Researcher: The target is a DUF4258 domain-containing protein, or possibly one domain of it, and the binder is a nanobody, numbered sequentially along its chain.

Target: MSKVTYTEHLRLRLKVRKIPKEYPAKIYENPEQNFFDNAEQRRIAVKKLYYNKKMRNMMIVYDENDGFAEIVTIHPISDEKIVNRVISGRWIKNE

Starting binder: QVQLQESGGGLVQPGGSLRLSCSASGSTSSIQNMGWYRQALGKQRELVANILSDGTKLYIDSVKGRFTISRDNAKNMVYLQMNSLKPEDTAVYFCNAAVDAPGNPYRREQYWGQGTQVTVSS

A model of the two together, with the target as the first chain:
């Protein structure tokens, strides 16, 4: 099983943006979509979760090495922006 | 700082093969991902293949089954074996390395070689 750690930056973002602490790990463990971001050179996972009064795509940015995952940040992302990032080639689907 | 030097480009006929090589020097222990991008005339630079720090290999759909990326950590080399080349593969191919950025916990710095021309003539 992969161990999951949160960066200091992620922990701060969770507090400031009032995002539930369990969300990044939940997205990592059971993602709905997976990508690689060519601009930031990190992995992306996306899952719809309740946030700010409605269900939203919540994305995480993370690395994975030798069964170890480090989650760097989290934020909501629209369906339109996901499509645009894939079409532009910035995000590569990871199947 | 990381320096990258490509080699192995050239002119080939459709269906031919080429092997690109990239030598990394400098602060190579800080490298996380290495990969190959290409830029055709009049187009934006695009990813071709990437090899991540955990050994995962990623390819764009148009090259899957034809191109193979590999990495020799002892020699600080990354390779791109290109088989069954097509005219649409004609481009300048760039070696890329992504390293962790000091003082920025989620941003990676990227370093680029000068590029090597691959031309597939029909």
């Amino acid at each position: 099983m992969s161990k999951v750690t949160y960066t200091e930056h992620l922990r701060l973002r969770l507090k400031v943006r009032k995002i539930p602490k369990e969300y990044p790990a939940k997205i990592y463990e059971n993602p709905e979509q997976n990508f690689f971001d060519n601009a930031e050179q990190r992995r992306i996972a996306v899952k719809k979760l309740y946030y700010n009064k409605k269900m939203r795509n919540m994305m995480i940015v993370y690395d994975e090495n030798d069964g170890f995952a480090e989650i760097v940040t989290i934020h909501p992302i629209s369906d339109e922006k996901i499509v645009n990032r894939v079409i532009s080639g910035r995000w590569i689907k990871n199947e | 700082q990381v320096q990258l030097q490509e080699s192995g480009g050239g002119l080939v006929q459709p269906g031919g093969s080429l092997r690109l090589s990239c030598s990394a020097s400098g602060s190579t222990s800080s490298i996380q991902n290495m990969g190959w991008y290409r830029q055709a005339l009049g187009k934006q630079r695009e990813l071709v293949a990437n090899i991540l720090s955990d050994g995962t290999k990623l390819y764009i759909d148009s090259v899957k089954g034809r191109f193979t990326i590999s990495r020799d950590n002892a020699k600080n080399m990354v390779y791109l074996q290109m088989n069954s080349l097509k005219p649409e593969d004609t481009a300048v191919y760039f070696c890329n390395a992504a390293v962790d950025a000091p003082g920025n916990p989620y941003r990676r710095e990227q370093y680029w070689g000068q590029g090597t021309q691959v031309t597939v003539s029909s």

Where is the site?

Modeller: It spans the target's strand residues Phe36 and Gln41 to Arg43, another strand at Asp63 to Asn65, and nearby loops and helical residues. All structures and outcomes here are computed predictions, with nothing measured in an assay.

Researcher: Taking the best design so far as the reference, where does Q110W stand?

Modeller: Far behind in predicted binding. Gln110 in CDR3 hydrogen-bonds to the target's Ala39 backbone and rests against its Gln41. With tryptophan, no reliable pose emerges, perhaps because the ring is too bulky to replace that amide.

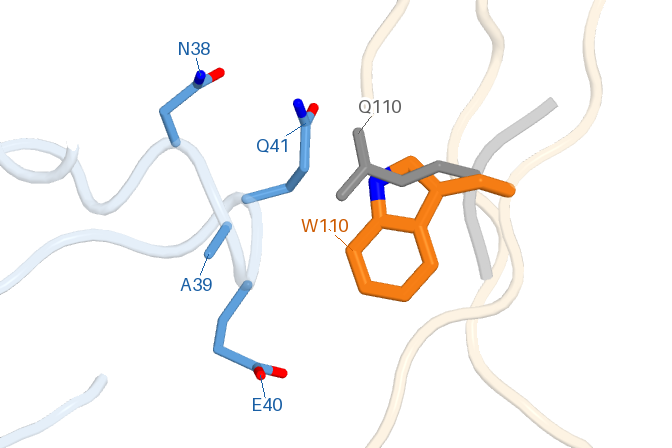
Q110W near target Asn38 to Gln41, with the old side chain gray, the new one orange and the target blue. In every panel, a dashed line is a polar contact in that particular model; the text goes by what most predictions agree on, which may be fewer bonds.

Researcher: If T56G were the only difference, would binding remain the same?

Modeller: Yes, roughly, as modelled. CDR2 loses Thr56's hydrogen bond to target Arg43, but new contacts with target Asn38 and Asn94 may compensate. The reference keeps threonine.

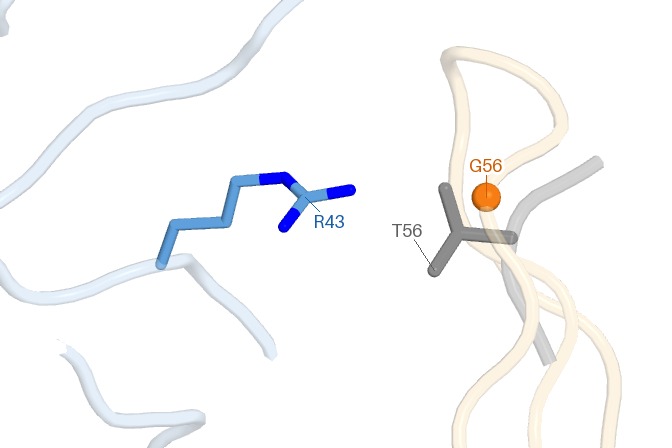
T56G beside target Arg43.

Researcher: Do Y59H and A98P improve binding?

Modeller: No, predicted binding is far worse. Tyr59 in CDR2 only grazes target Ile92, while Ala98 in CDR3 lies against target Gln41. Proline could distort the loop, but the candidate's pose is uncertain and either substitution could be responsible.

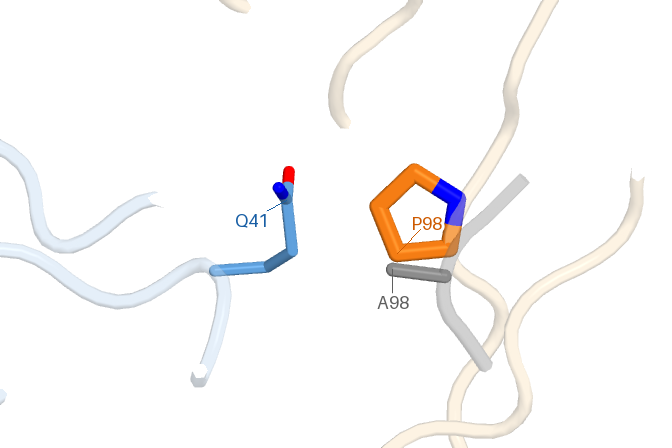
A98P beside target Gln41.

Researcher: Where does R108N stand?

Modeller: Far behind, by prediction, with no dependable pose. Arg108 in CDR3 hydrogen-bonds to the target's Gln41 backbone and forms a salt bridge with its Asp63, despite lying near its positive Arg42. Asparagine probably lacks the necessary reach and charge.

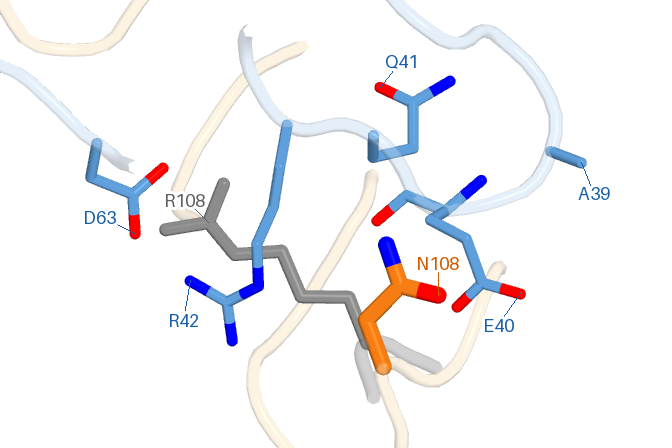
R108N laid onto the earlier pose, near target Gln41, Arg42 and Asp63.

Researcher: With Q110V alone, would binding stay the same?

Modeller: No, it is expected to fall sharply, and the pose is unresolved. Valine's side chain cannot hydrogen-bond to the target's Ala39 backbone. Since small and large hydrophobic residues both fare badly, glutamine's amide seems to matter more than size alone.

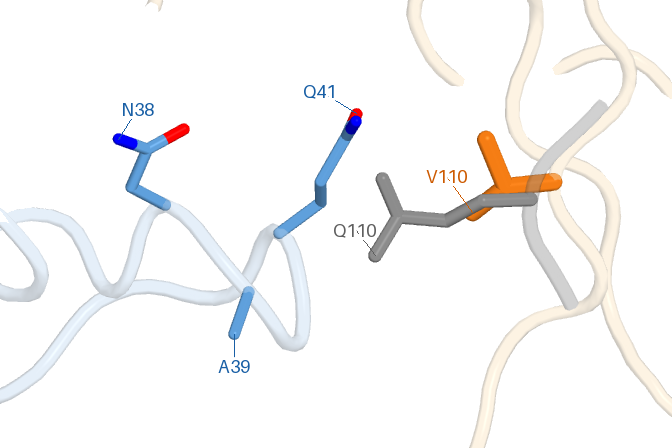
Q110V near target Asn38, Ala39 and Gln41.

Researcher: Do L58T and R108D improve binding?

Modeller: No, they are predicted to make it far worse, leaving no trustworthy pose. Threonine shortens the CDR2 side chain that covers target Phe36, and aspartate puts negative charge where arginine pairs with target Asp63. That fits R108N, though L58T may contribute.

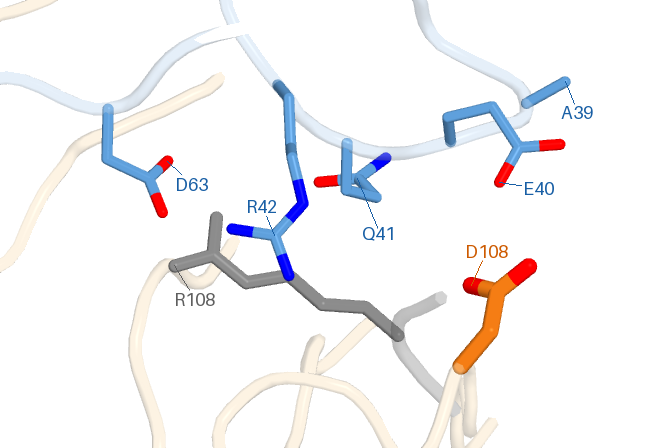
R108D laid onto the earlier pose, near target Gln41, Arg42 and Asp63.

Researcher: How does a candidate with A98H and D100W compare?

Modeller: It is modelled far behind, without a credible pose. In CDR3, Ala98 sits against target Gln41 and Asp100 brushes target Arg42. The larger rings may crowd that strand, but their effects cannot be separated.

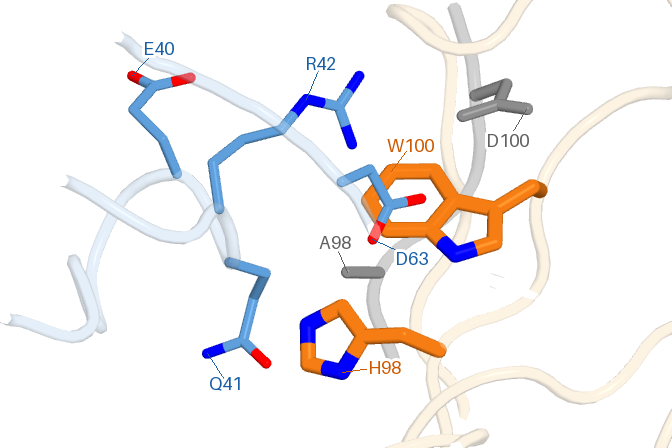
A98H and D100W near target Glu40, Gln41, Arg42 and Asp63.

Researcher: Would L52V leave binding unchanged?

Modeller: Yes, about the same in the prediction. The shorter CDR2 side chain gives up target Phe36, but framework Leu47 shifts onto that ring from target Asn38 and Ile92, possibly compensating. Leu52 stays.

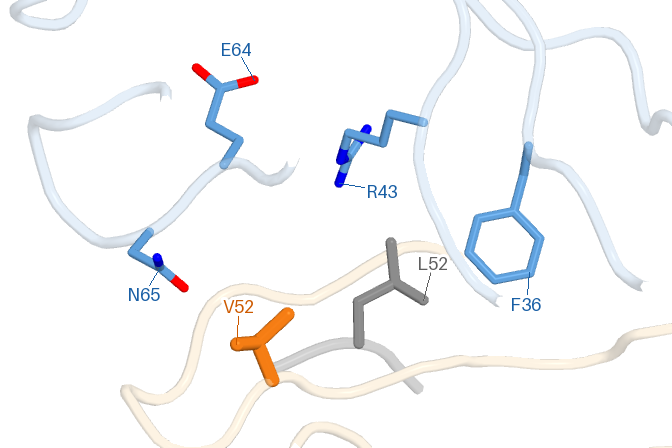
L52V near target Phe36, Arg43, Glu64 and Asn65.

Researcher: Does S53D improve binding?

Modeller: No, computed binding is worse. Ser53 in CDR2 hydrogen-bonds to target Asn65. The candidate has no settled pose, but another negative charge beside the binder's Asp54 and near target Glu64 is plausibly unfavorable.

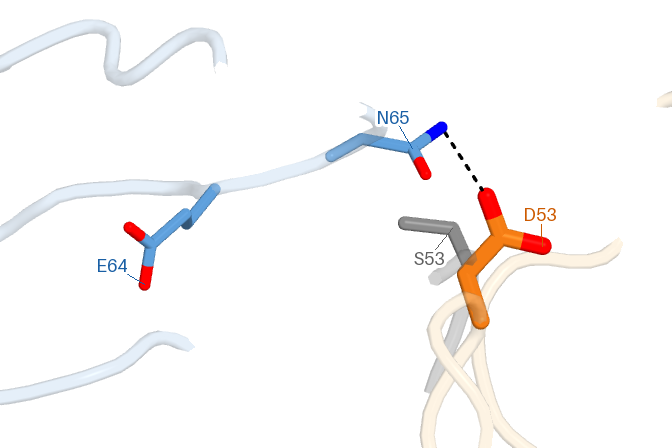
S53D near target Glu64 and Asn65.

Researcher: Where do S53R and Y106E together stand?

Modeller: Ahead in predicted binding, making this the new reference. Arg53 loses serine's hydrogen bond and only skims target Asn65. In CDR3, Tyr106 rests on target His9, whereas Glu106 hydrogen-bonds to His9 and target Thr73 and forms a salt bridge with target Arg13. The binder's Asp100 also pairs with target Arg42. Glutamate looks well matched to this basic patch, but neither substitution is tested alone.

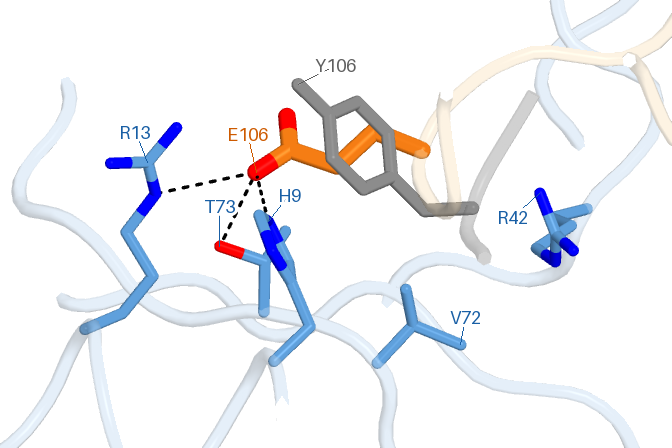
Y106E near target His9, Arg13, Arg42 and Thr73.

Researcher: If N33Y and N50V were the only differences, would binding hold?

Modeller: No, the prediction is a steep drop, with no convincing pose. Asn33 in CDR1 and Asn50 in CDR2 both hydrogen-bond to target Gln41. Removing their amides probably disrupts that network, though each one's share is unknown.

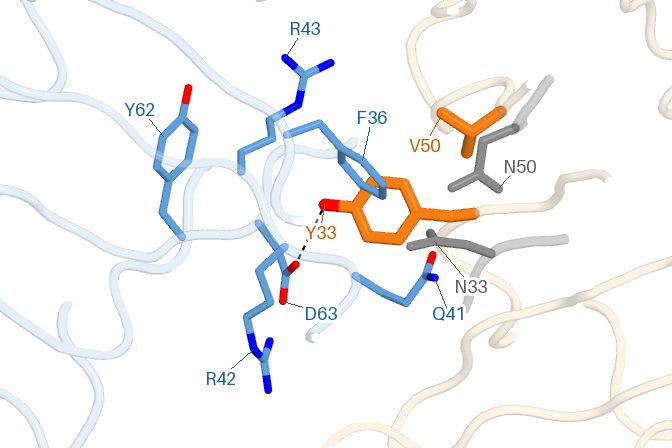
N33Y and N50V near target Phe36 and Gln41 to Arg43.

Researcher: Does D54L improve binding?

Modeller: Yes, as modelled, and it becomes the reference. Asp54 in CDR2 has a salt bridge with target Arg43 but sits near negative Glu64 on the target. Leucine instead packs against target Asn65, while framework Tyr37 and Leu47 gain contacts with target Asn38 and Phe36. Relieved repulsion and new packing may outweigh the lost salt bridge and Thr56's lost bond to Arg43.

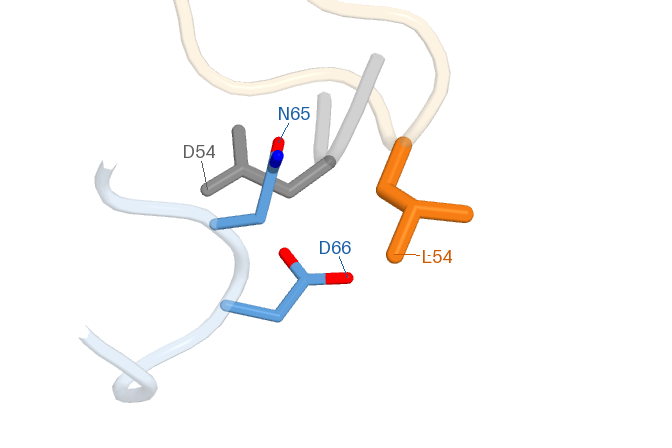
D54L near target Asn65 and Asp66, with the old binder laid onto the new pose.

Researcher: Where does a candidate with L52N and K57F stand?

Modeller: About level in the prediction, so neither is kept. In CDR2, Asn52 trades leucine's packing on target Asn65 for hydrogen bonds to that residue and the target's Glu64 backbone, perhaps an even exchange. Phe57, like lysine, scarcely reaches target Arg43.

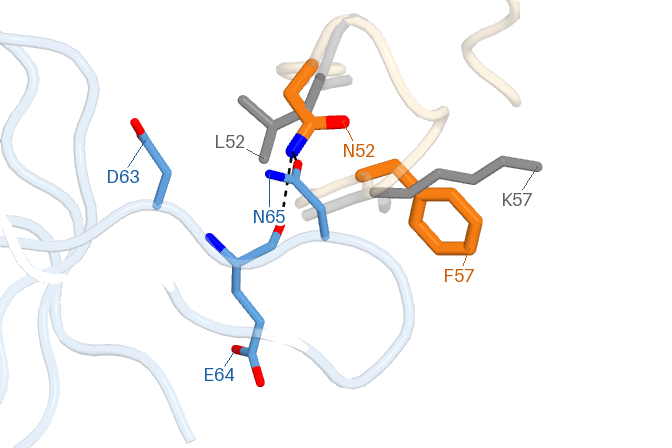
L52N and K57F near target Asp63, Glu64 and Asn65.

Researcher: Would binding stay the same with G55P and R107S?

Modeller: No, it is expected to decrease. Pro55 in CDR2 loses glycine's faint contact with target Asn65. Ser107 in CDR3 gives up arginine's packing and salt bridge with target Glu40, and binder Pro105 loses its backbone bond to target Arg42. Lost charge pairing is a plausible cause, but so is a stiffened CDR2.

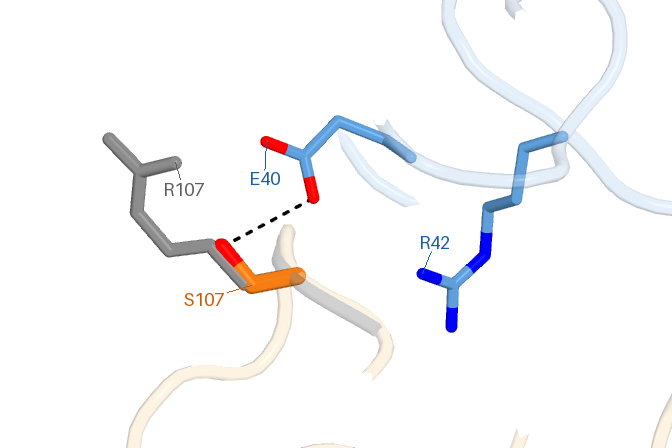
R107S near target Glu40 and Arg42.

Researcher: Does T56G improve binding on the current reference?

Modeller: Yes, predicted binding improves, and it is carried forward. Thr56 now hydrogen-bonds along target Glu64 to Asp66. Glycine instead bonds to Asn65 through its backbone, while binder Lys57 and Leu58 engage target Arg43 and Leu52 meets target Asp63. Removing the side chain may let CDR2 settle closer. The same substitution is neutral on the starting design, so context matters.

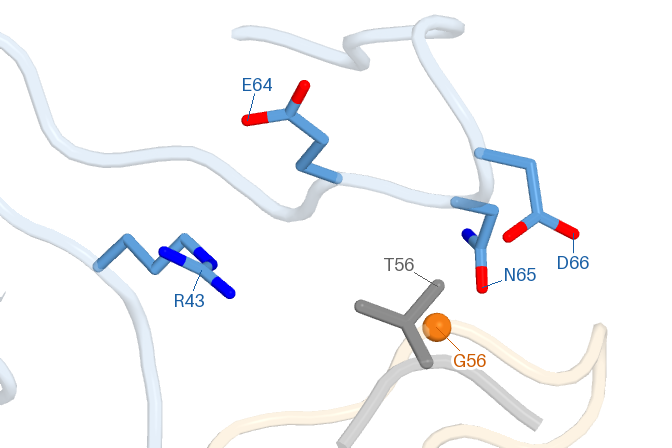
T56G near target Arg43 and Glu64 to Asp66.

Researcher: Where do L52N and E106H stand?

Modeller: Behind the reference, by prediction. His106 keeps contact with target His9 but loses Thr73 and the Arg13 salt bridge. Asn52 swaps packing on target Asp63 and Asn65 for a bond to the Glu64 backbone, and binder Leu54 and Gly56 lose their Asn65 contacts. Either substitution could explain the decline.

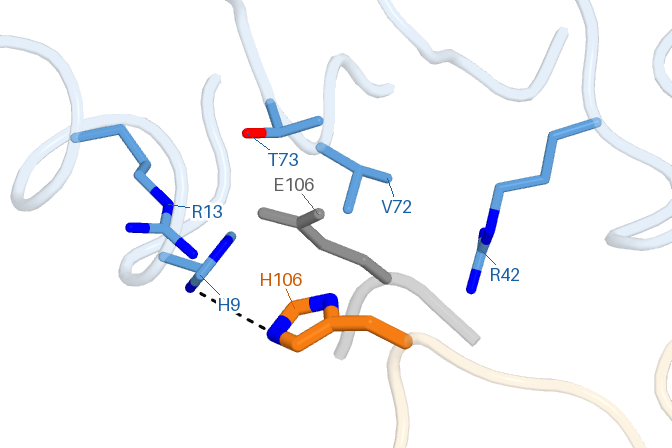
E106H near target His9, Arg13 and Thr73.

Researcher: Which design is best overall?

Modeller: The one carrying S53R, D54L, T56G and Y106E. It is predicted to bind far better than the start, with a confidently modelled interface.

Final binder: QVQLQESGGGLVQPGGSLRLSCSASGSTSSIQNMGWYRQALGKQRELVANILRLGGKLYIDSVKGRFTISRDNAKNMVYLQMNSLKPEDTAVYFCNAAVDAPGNPERREQYWGQGTQVTVSS

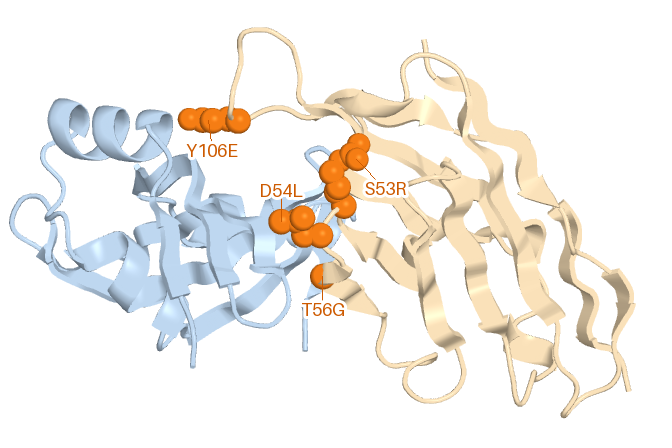
The final complex, with the target pale blue, the binder pale orange and side chains changed from the start as orange spheres.

Researcher: What does this target want from a binder?

Modeller: The predictions favor surrounding target Gln41 with the binder's Asn33, Tyr37, Asn50 and Gln110, plus a small Ala98. They favor complementary charges in CDR3: Arg108 for target Asp63, Arg107 for Glu40, Asp100 for Arg42 and Glu106 for Arg13. The binder's Leu47 and Leu58 cover target Phe36, while Leu54 and Gly56 suit target Asn65, and position 52 seems fairly tolerant.

The clearest things to avoid are hydrophobic replacements for Gln110, shortening and neutralizing Arg108, and aspartate at 53 or 54. Support for particular residues at 33, 50, 58, 98, 100, 106 and 107 is less certain, because those positions change only in paired substitutions.